Designing a nanobody against a NarL/FixJ family response regulator

The starting nanobody has no well-defined position on its target, a DNA-binding NarL/FixJ family response regulator from Actinoplanes, possibly represented by just one domain. All structures and outcomes here are computed predictions, untested by experiment.

Target: MPASGTSDRPRLTPREHAILELLAQGFTARAMARRLGVAPATVSKHLQNVYRKLGTSDRLVTVLTAQRLRILP

Starting nanobody: QVQLQESGGGLVQAGGSLRLSCAASGRTLSNYIIGWFRQAPGKEREFVAAVLWSEGTTYNADSVKGRFTISRDNAKNTVSLQMNSLKPEDTAVYYCAARDLNSRDSSKFQYWGQGTQVTVSS

This is the structural model for those sequences.
């Protein structure tokens, strides 16, 4: 089974995981900032960290990669 | 050097369904994302849905969630878009596109079909 061998997952902080969940739901960075009660710049920093940790550069690849790695459902 | 050919477009009444198909040839798709985009007259092309070929995992734009389902058939080298509960605002030319994750410019879809017209009448 291909999924059973992937034990080396990137570790996301709780805030990064929350950002990733909102990204998957289609939220803009500004909408995420409002939802989380933080500045848009803070969201951008977390999003850059998520991209770096997952090795991705945009929403589409990031969400699909996170699903493949079982970080998102 | 992936060639993409869409089919299945047409005229349908609001509330109806259509199934689009995209046949891919030229290369194996194991490192590709295959997706659907659409462009209505006077509007910019917008993302609809995509599938990661290797895993079959999918992602839909919010505007079509719950109504459209993308899938792939590994044996036939095809991607399908099942479109249910169609609305007049879904009227557009629908394009199949492929993104090579191993390409130097992996941030963009590199290969595009010619498009298939979907018209939803009220």
């Amino acid at each position: 089974m291909p999924a059973s061998g992937t034990s080396d997952r990137p570790r996301l902080t709780p805030r990064e995981h929350a950002i990733l969940e909102l990204l998957a739901q289609g939220f803009t960075a500004r909408a995420m900032a409002r939802r989380l009660g933080v500045a848009p710049a803070t969201v951008s920093k977390h999003l850059q960290n998520v991209y770096r940790k997952l090795g991705t550069s945009d929403r589409l690849v990031t969400v699909l990669t996170a699903q493949r790695l079982r970080i998102l459902p | 050097q992936v060639q993409l050919q869409e089919s299945g477009g047409g005229l349908v009444q609001a509330g109806g369904s259509l199934r689009l198909s995209c046949a891919a040839s030229g290369r194996t798709l194991s490192n590709y994302i295959i997706g659907w985009f659409r462009q209505a007259p006077g509007k910019e092309r917008e993302f609809v849905a995509a599938v990661l070929w290797s895993e079959g995992t999918t992602y839909n734009a919010d505007s079509v969630k719950g109504r459209f389902t993308i899938s792939r058939d590994n044996a036939k080298n095809t991607v399908s878009l099942q479109m249910n509960s169609l609305k007049p605002e879904d009227t557009a030319v629908y394009y199949c596109a492929a993104r090579d994750l191993n390409s130097r410019d992996s941030s963009k879809f590199q290969y595009w079909g010619q498009g298939t017209q979907v018209t939803v009448s009220s």

Residues are numbered sequentially along each chain, not by an antibody scheme. Every substitution is in the nanobody, mostly in or around its binding loops, CDR1 to CDR3. Each design is built on and compared with the baseline, the best design so far.

1. Problem: With no starting contacts to go on, what do Thr57→Trp and Tyr59→Glu in CDR2, together with Arg99→Ile and Phe109→Leu in CDR3, do to affinity? Solution: They lower predicted affinity and are dropped. The nanobody still has no settled position, so no contact explains the decline.

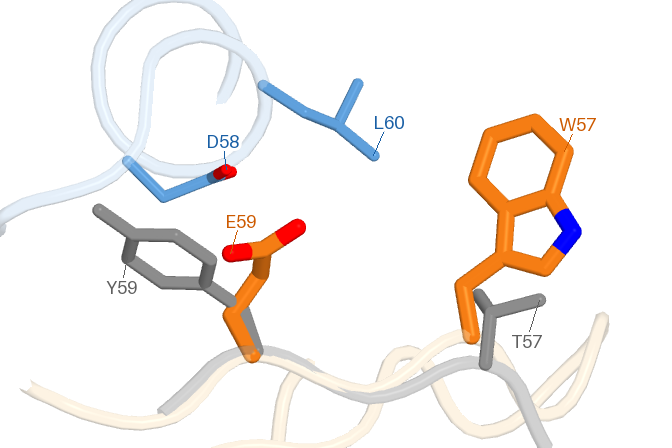
Tyr59→Glu and Thr57→Trp near target Asp58 and Leu60, with the old binder overlaid on the new pose, old side chains gray, new ones orange and target residues blue. The close-ups each come from a single predicted structure, whose polar contacts are dashed; the text goes by what most predictions agree on, which may be fewer bonds.

2. Problem: CDR2 Leu52 has no established partner. What happens to binding if we go with Leu52→Ile? Solution: Predicted binding gets weaker, so leucine stays. The side chain now branches closer to the backbone, but without a reliable pose the cause is unclear.

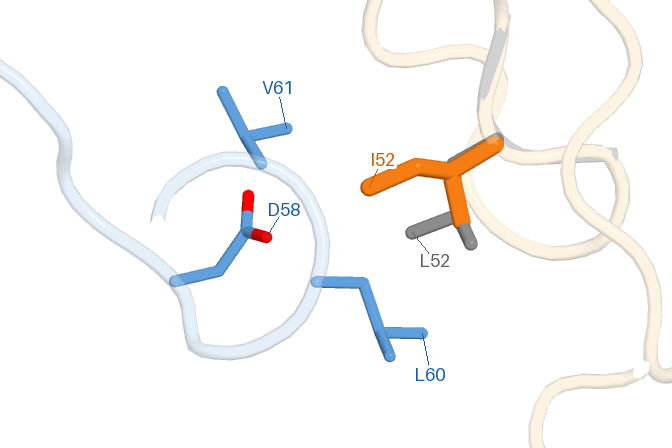
Leu52→Ile near target Asp58, Leu60 and Val61, with the old binder overlaid on the new pose.

3. Problem: CDR3 Leu101 also lacks a known partner. How does Leu101→Tyr affect binding? Solution: It greatly enhances predicted binding and gives a new baseline with a defined pose. Tyr101 rests against target Val61 and hydrogen-bonds to Thr65 and Arg68. Tyrosine probably suits this helix because it offers both a ring for the nonpolar valine and a hydroxyl for polar neighbors.

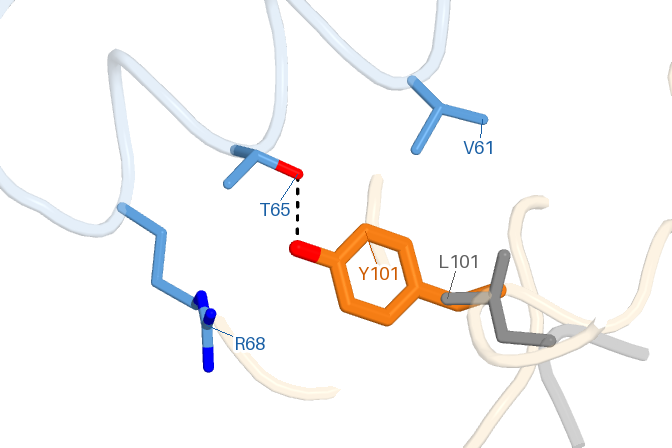
Leu101→Tyr with target Val61, Thr65 and Arg68.

4. Problem: CDR2 Glu55 lies against target Arg68. What does Glu55→Tyr do to affinity? Solution: It raises predicted affinity and is kept. Tyr55 touches the same arginine. An aromatic face can cover an arginine's flat, charged end, which may be worth more here than an opposite charge.

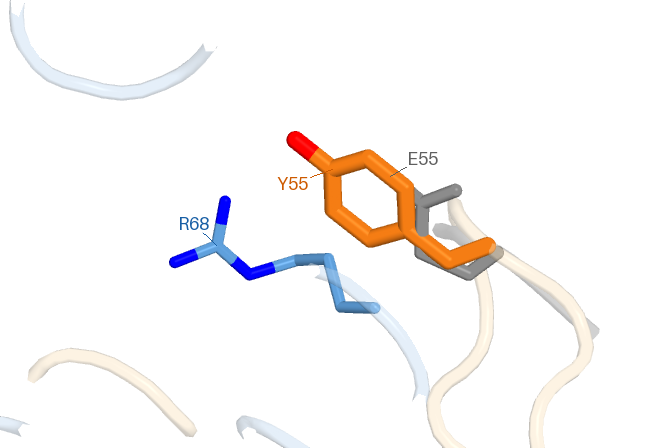
Glu55→Tyr with target Arg68.

5. Problem: CDR2 Tyr59 contacts target Ala24, Arg59, Leu60 and Val63. What happens if we go with Tyr59→Gln? Solution: Predicted binding gets much weaker, and tyrosine stays. Gln59 retains target Leu60 and Val63 and picks up Leu64, but loses Ala24 and Arg59. A slim polar chain seems a poor replacement for a broad ring on this largely nonpolar patch.

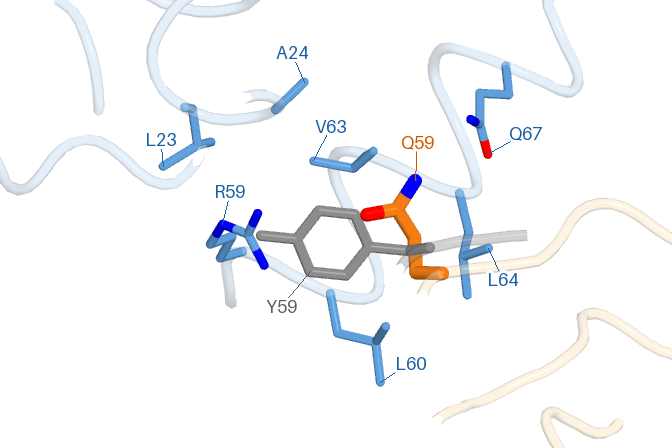
Tyr59→Gln with target Leu23, Ala24, Arg59, Leu60, Val63, Leu64 and Gln67.

6. Problem: Tyr55 leans on target Arg68. How does Tyr55→Trp affect binding? Solution: It leaves predicted binding about the same, and the baseline stands. Trp55 meets the same arginine, suggesting that either ring serves.

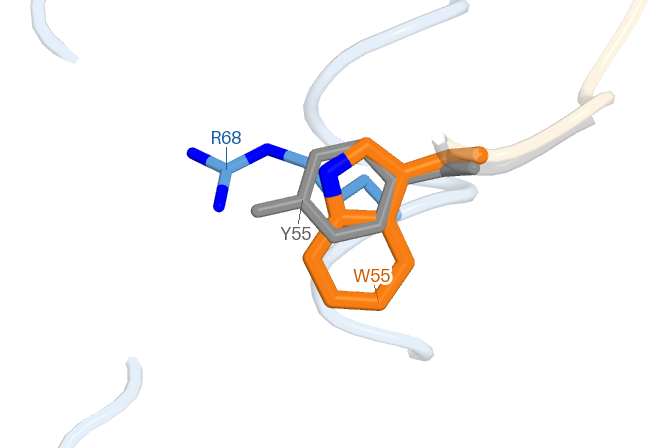
Tyr55→Trp with target Arg68.

7. Problem: In CDR2, Trp53 and Ser54 make no lasting target contact, Tyr55 touches target Arg68, and Thr57 touches target Gln67. What do Trp53→Leu, Ser54→Gln, Tyr55→Trp and Thr57→Gln do to affinity? Solution: They raise predicted affinity, and all four enter the baseline. Leu53 and Gln54 still have no steady partner, Trp55 stays on Arg68, and the longer Gln57 reaches both Gln67 and Arg68. That extra reach may help, but the gain belongs to the set, and Tyr55→Trp alone made little difference.

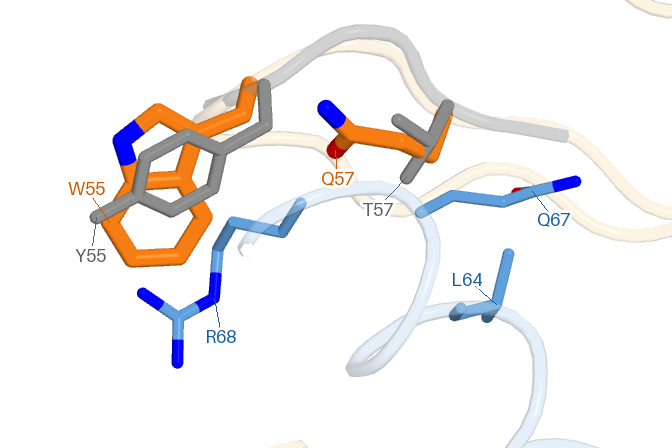
Thr57→Gln and Tyr55→Trp with target Leu64, Gln67 and Arg68.

8. Problem: Thr58 in CDR2 has a backbone hydrogen bond with target Gln67, and Tyr59 covers its four-residue patch. In CDR3, Arg99 forms a salt bridge with target Asp58, and Arg104 grazes target Gly55. What happens with Thr58→Ala, Tyr59→Ser, Arg99→Ile and Arg104→Gln? Solution: Predicted binding gets much weaker, and the set is discarded. No reliable pose remains. Removing both the ring and the charge pair is a plausible cause, though the effects cannot be separated.

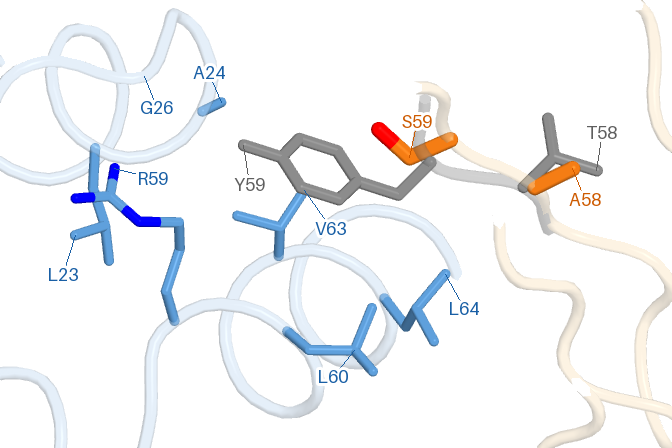
Tyr59→Ser and Thr58→Ala overlaid on the earlier pose, with target Leu23, Ala24, Gly26, Arg59, Leu60, Val63 and Leu64.

9. Problem: Gln57 touches target Gln67 and Arg68, Tyr59 and Tyr101 hold their patches, and Arg104 skims target Gly55. How do Gln57→Ser, Tyr59→Gly, Tyr101→Asn and Arg104→Asn affect binding? Solution: They severely impair predicted binding and are dropped. The pose becomes uncertain. All four side chains shrink and two rings vanish, probably leaving too little surface to meet the target.

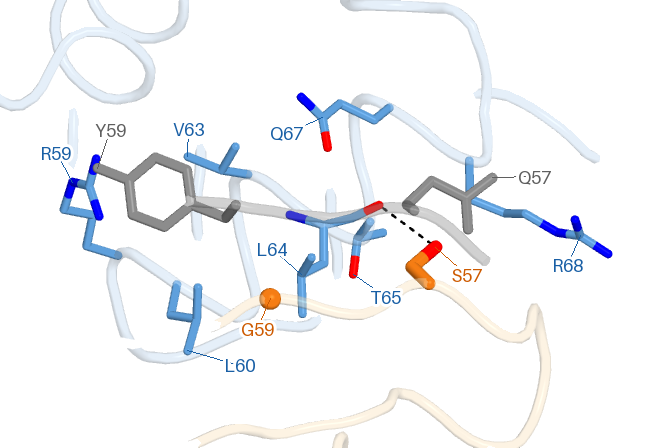
Tyr59→Gly and Gln57→Ser with target Arg59, Leu60, Val63, Leu64, Thr65, Gln67 and Arg68.

10. Problem: CDR1 Ile33 sits against target Leu64. What does Ile33→Phe do to affinity? Solution: It sharply lowers predicted affinity, so isoleucine stays. The nanobody loses its defined position. Both residues are hydrophobic, so the likely trouble is the ring's size or shape.

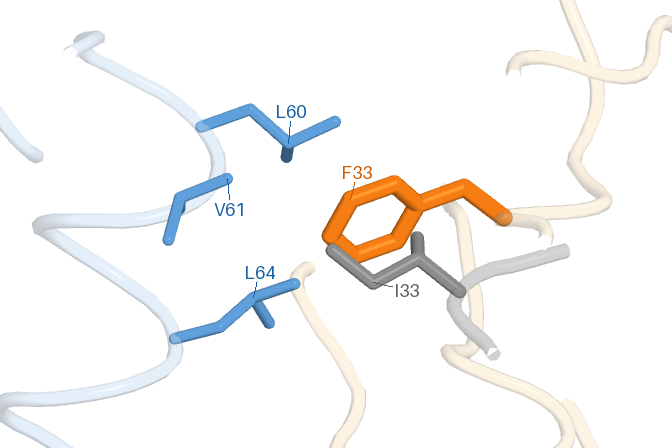
Ile33→Phe with target Leu60, Val61 and Leu64.

11. Problem: CDR2 Ala50 touches target Leu60. What happens if we go with Ala50→Leu? Solution: Predicted binding gets much weaker, and alanine is retained. No dependable pose emerges. If a methyl group already fills the space, three more carbons could push the partners apart.

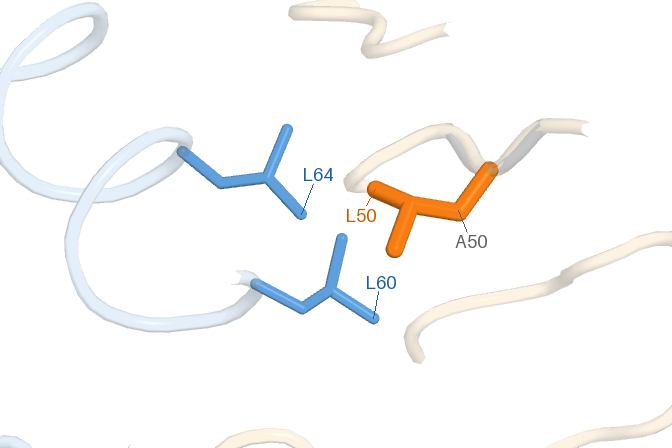
Ala50→Leu overlaid on the earlier pose, with target Leu60 and Leu64.

12. Problem: CDR3 Phe109 also rests on target Leu60. How does Phe109→Leu affect binding? Solution: It strongly impairs predicted binding and is not kept. The pose is again unresolved. The smaller leucine may leave a gap beside Leu60 or give the loop less support.

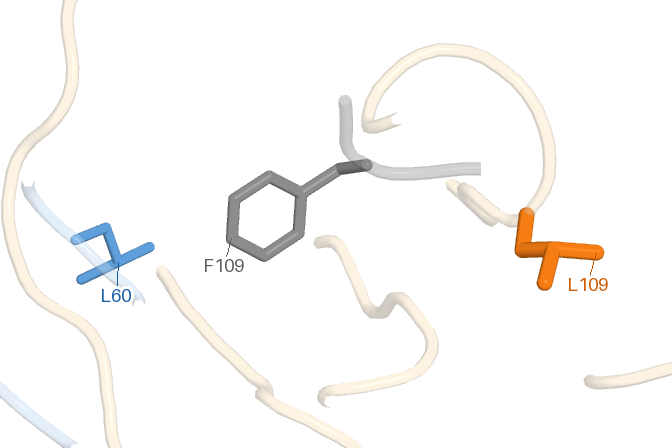
Phe109→Leu overlaid on the earlier pose, with target Leu60.

13. Problem: Tyr101 contacts target Val61 and hydrogen-bonds to Thr65 and Arg68. What does Tyr101→Arg do to affinity? Solution: It greatly lowers predicted affinity, and the baseline holds. Arg101 only brushes Val61 and makes neither hydrogen bond. A flexible chain probably covers the valine poorly, and its charge may be repelled by Arg68.

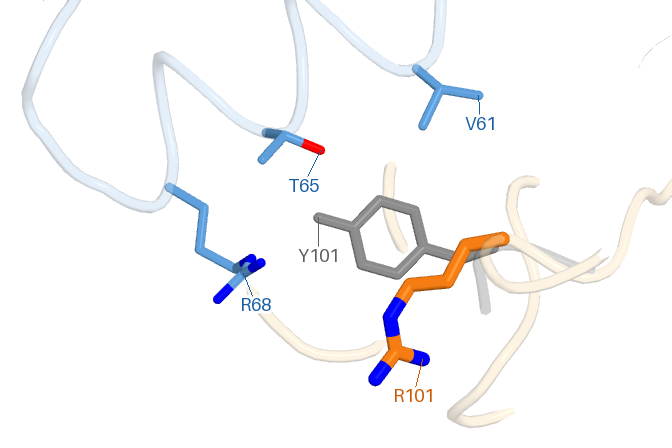
Tyr101→Arg with target Val61, Thr65 and Arg68.

14. Problem: Trp55 lies on target Arg68. What happens if we go with Trp55→Ser? Solution: Predicted binding gets weaker, so tryptophan stays. Ser55 has no steady partner, and the nanobody's Gln57 loses Arg68 too. The ring may help hold the arginine where its neighbor can reach it.

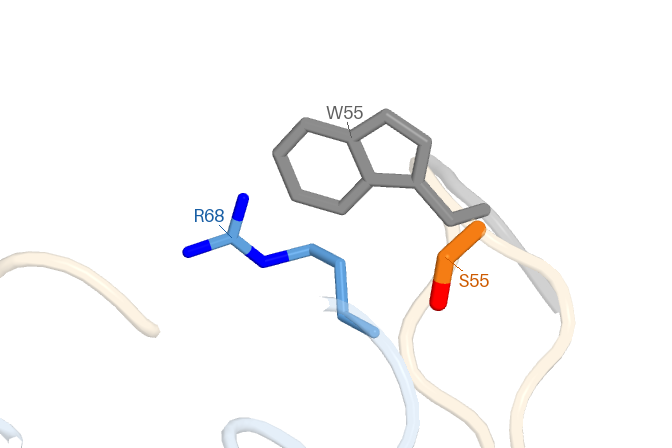
Trp55→Ser with target Arg68.

15. Problem: Tyr101 spans target Val61, Thr65 and Arg68. How does Tyr101→His affect binding? Solution: It badly impairs predicted binding and is dropped. His101 keeps only the hydrogen bond to Thr65. The nanobody's Thr58 loses its bond with target Gln67, while Tyr59 trades target Ala24 and Arg59 for Leu64. The shorter ring apparently cannot span the site, and the wider interface shifts.

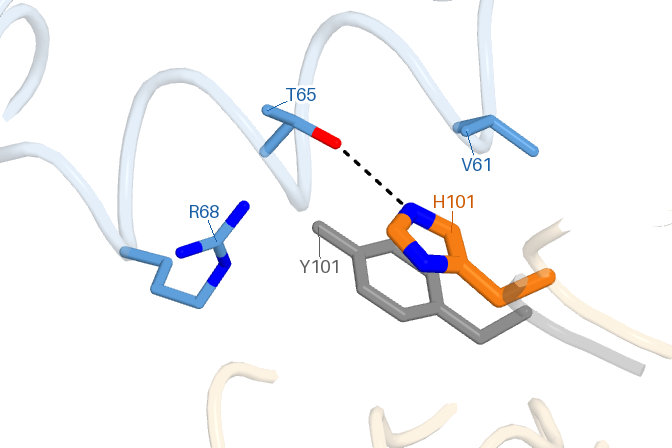
Tyr101→His with target Val61, Thr65 and Arg68.

16. Problem: Tyr59 and Tyr101 hold their usual patches, while CDR3 Ser106 and Ser107 lightly touch target Ser57 and Asp58, respectively. What do Tyr59→Leu, Tyr101→Val, Ser106→Val and Ser107→Asn do to affinity? Solution: They lower predicted affinity sharply, and none is kept. Leu59 retains only target Leu60, Val101 just grazes target Val61, and Thr58 loses its bond with target Gln67. There are gains: Val106 presses on target Ser57, Asn107 contacts target Asp58 with a backbone hydrogen bond, and Ile33 reaches target Val61. These seem too little to offset losing both tyrosines.

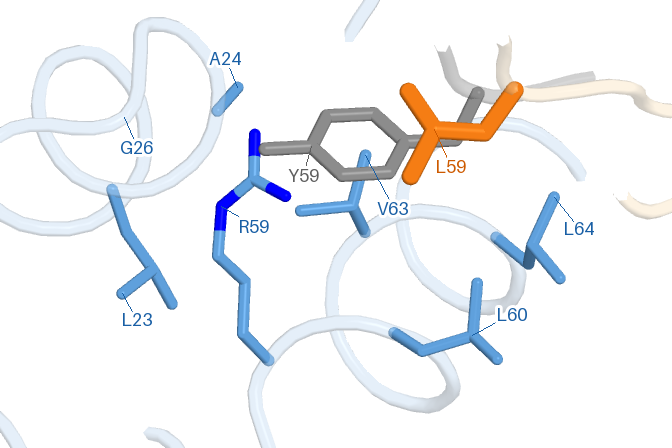
Tyr59→Leu with target Leu23, Ala24, Gly26, Arg59, Leu60, Val63 and Leu64.

17. Problem: Leu52 touches target Arg68, Tyr101 spans its three partners, Ser106 skims target Ser57, and Phe109 meets target Leu60. What happens with Leu52→Phe, Tyr101→Glu, Ser106→Tyr and Phe109→Trp? Solution: Predicted binding gets much weaker, and the baseline stands. The nanobody has no settled position. Losing Tyr101 could be enough, given the other substitutions there, but three bulkier side chains may also crowd the interface.

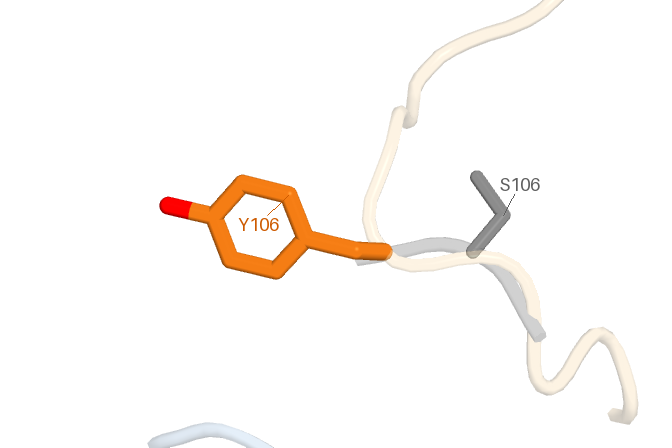
Ser106→Tyr overlaid on the earlier pose, with no target residue close enough to draw.

18. Problem: Arg99 pairs with target Asp58. How does Arg99→Tyr affect binding? Solution: It greatly impairs predicted binding, so arginine stays. No reliable pose is found. A neutral ring cannot make the salt bridge, which suggests that the charge matters, though poor fit may contribute.

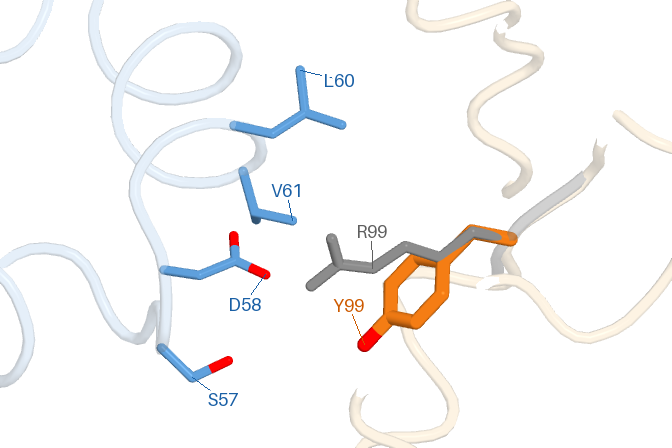
Arg99→Tyr overlaid on the earlier pose, with target Ser57, Asp58, Leu60 and Val61.

19. Problem: Ser106 makes glancing contact with target Ser57. What does Ser106→Gly do to affinity? Solution: It leaves predicted affinity roughly unchanged and is not carried forward. Gly106 touches Ser57 just as lightly, so the serine side chain probably contributes little.

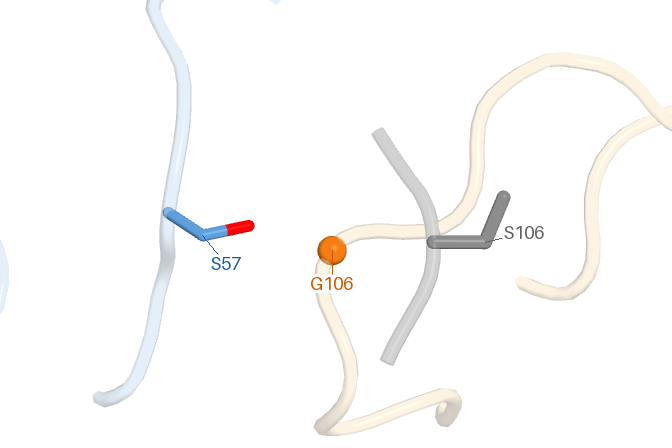
Ser106→Gly with target Ser57.

The best overall is design 7, which carries Trp53→Leu, Ser54→Gln, Glu55→Trp, Thr57→Gln and Leu101→Tyr relative to the start. It is predicted to bind far better than the starting nanobody, although its modelled interface is only moderately certain.

Final nanobody: QVQLQESGGGLVQAGGSLRLSCAASGRTLSNYIIGWFRQAPGKEREFVAAVLLQWGQTYNADSVKGRFTISRDNAKNTVSLQMNSLKPEDTAVYYCAARDYNSRDSSKFQYWGQGTQVTVSS

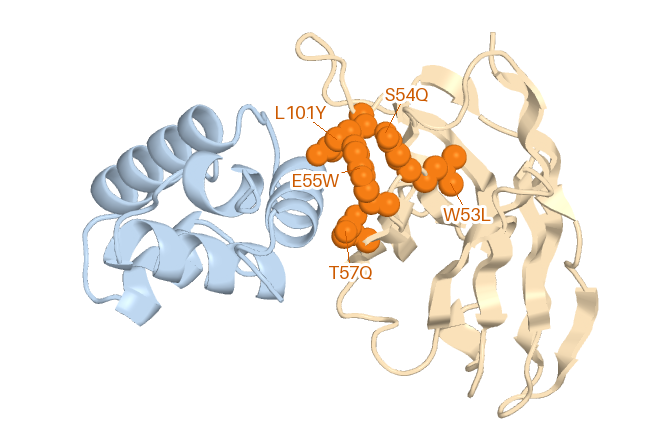
The whole final complex, with the target pale blue, the nanobody pale orange and side chains that differ from the start as orange spheres.

What does this target want from a binder? The predictions favor close cover of the helix running from target Arg59 to Arg68, with polar partners at either end. Nanobody position 101 favors tyrosine, which combines packing on target Val61 with hydrogen bonds to Thr65 and Arg68. Leucine, arginine and histidine all fare far worse. Position 59 also favors tyrosine, spread across target Ala24, Arg59, Leu60 and Val63.

Around target Leu60 and Leu64, size appears to matter as much as hydrophobicity. The nanobody's Ala50, Phe109 and framework Phe47 meet Leu60, and its Ile33 meets Leu64. The predictions argue against leucine at 50 or 109 and phenylalanine at 33.

At one end, they favor nanobody Arg99 opposite target Asp58. At the other, they favor tyrosine or tryptophan at position 55 against target Arg68, supported by nanobody Leu52 and Gln57, with the backbone of Thr58 bonded to target Gln67. Position 106 tolerates serine or glycine. The main things to avoid are stripping away the contacting rings, removing the salt bridge and adding bulk where the fit already looks close.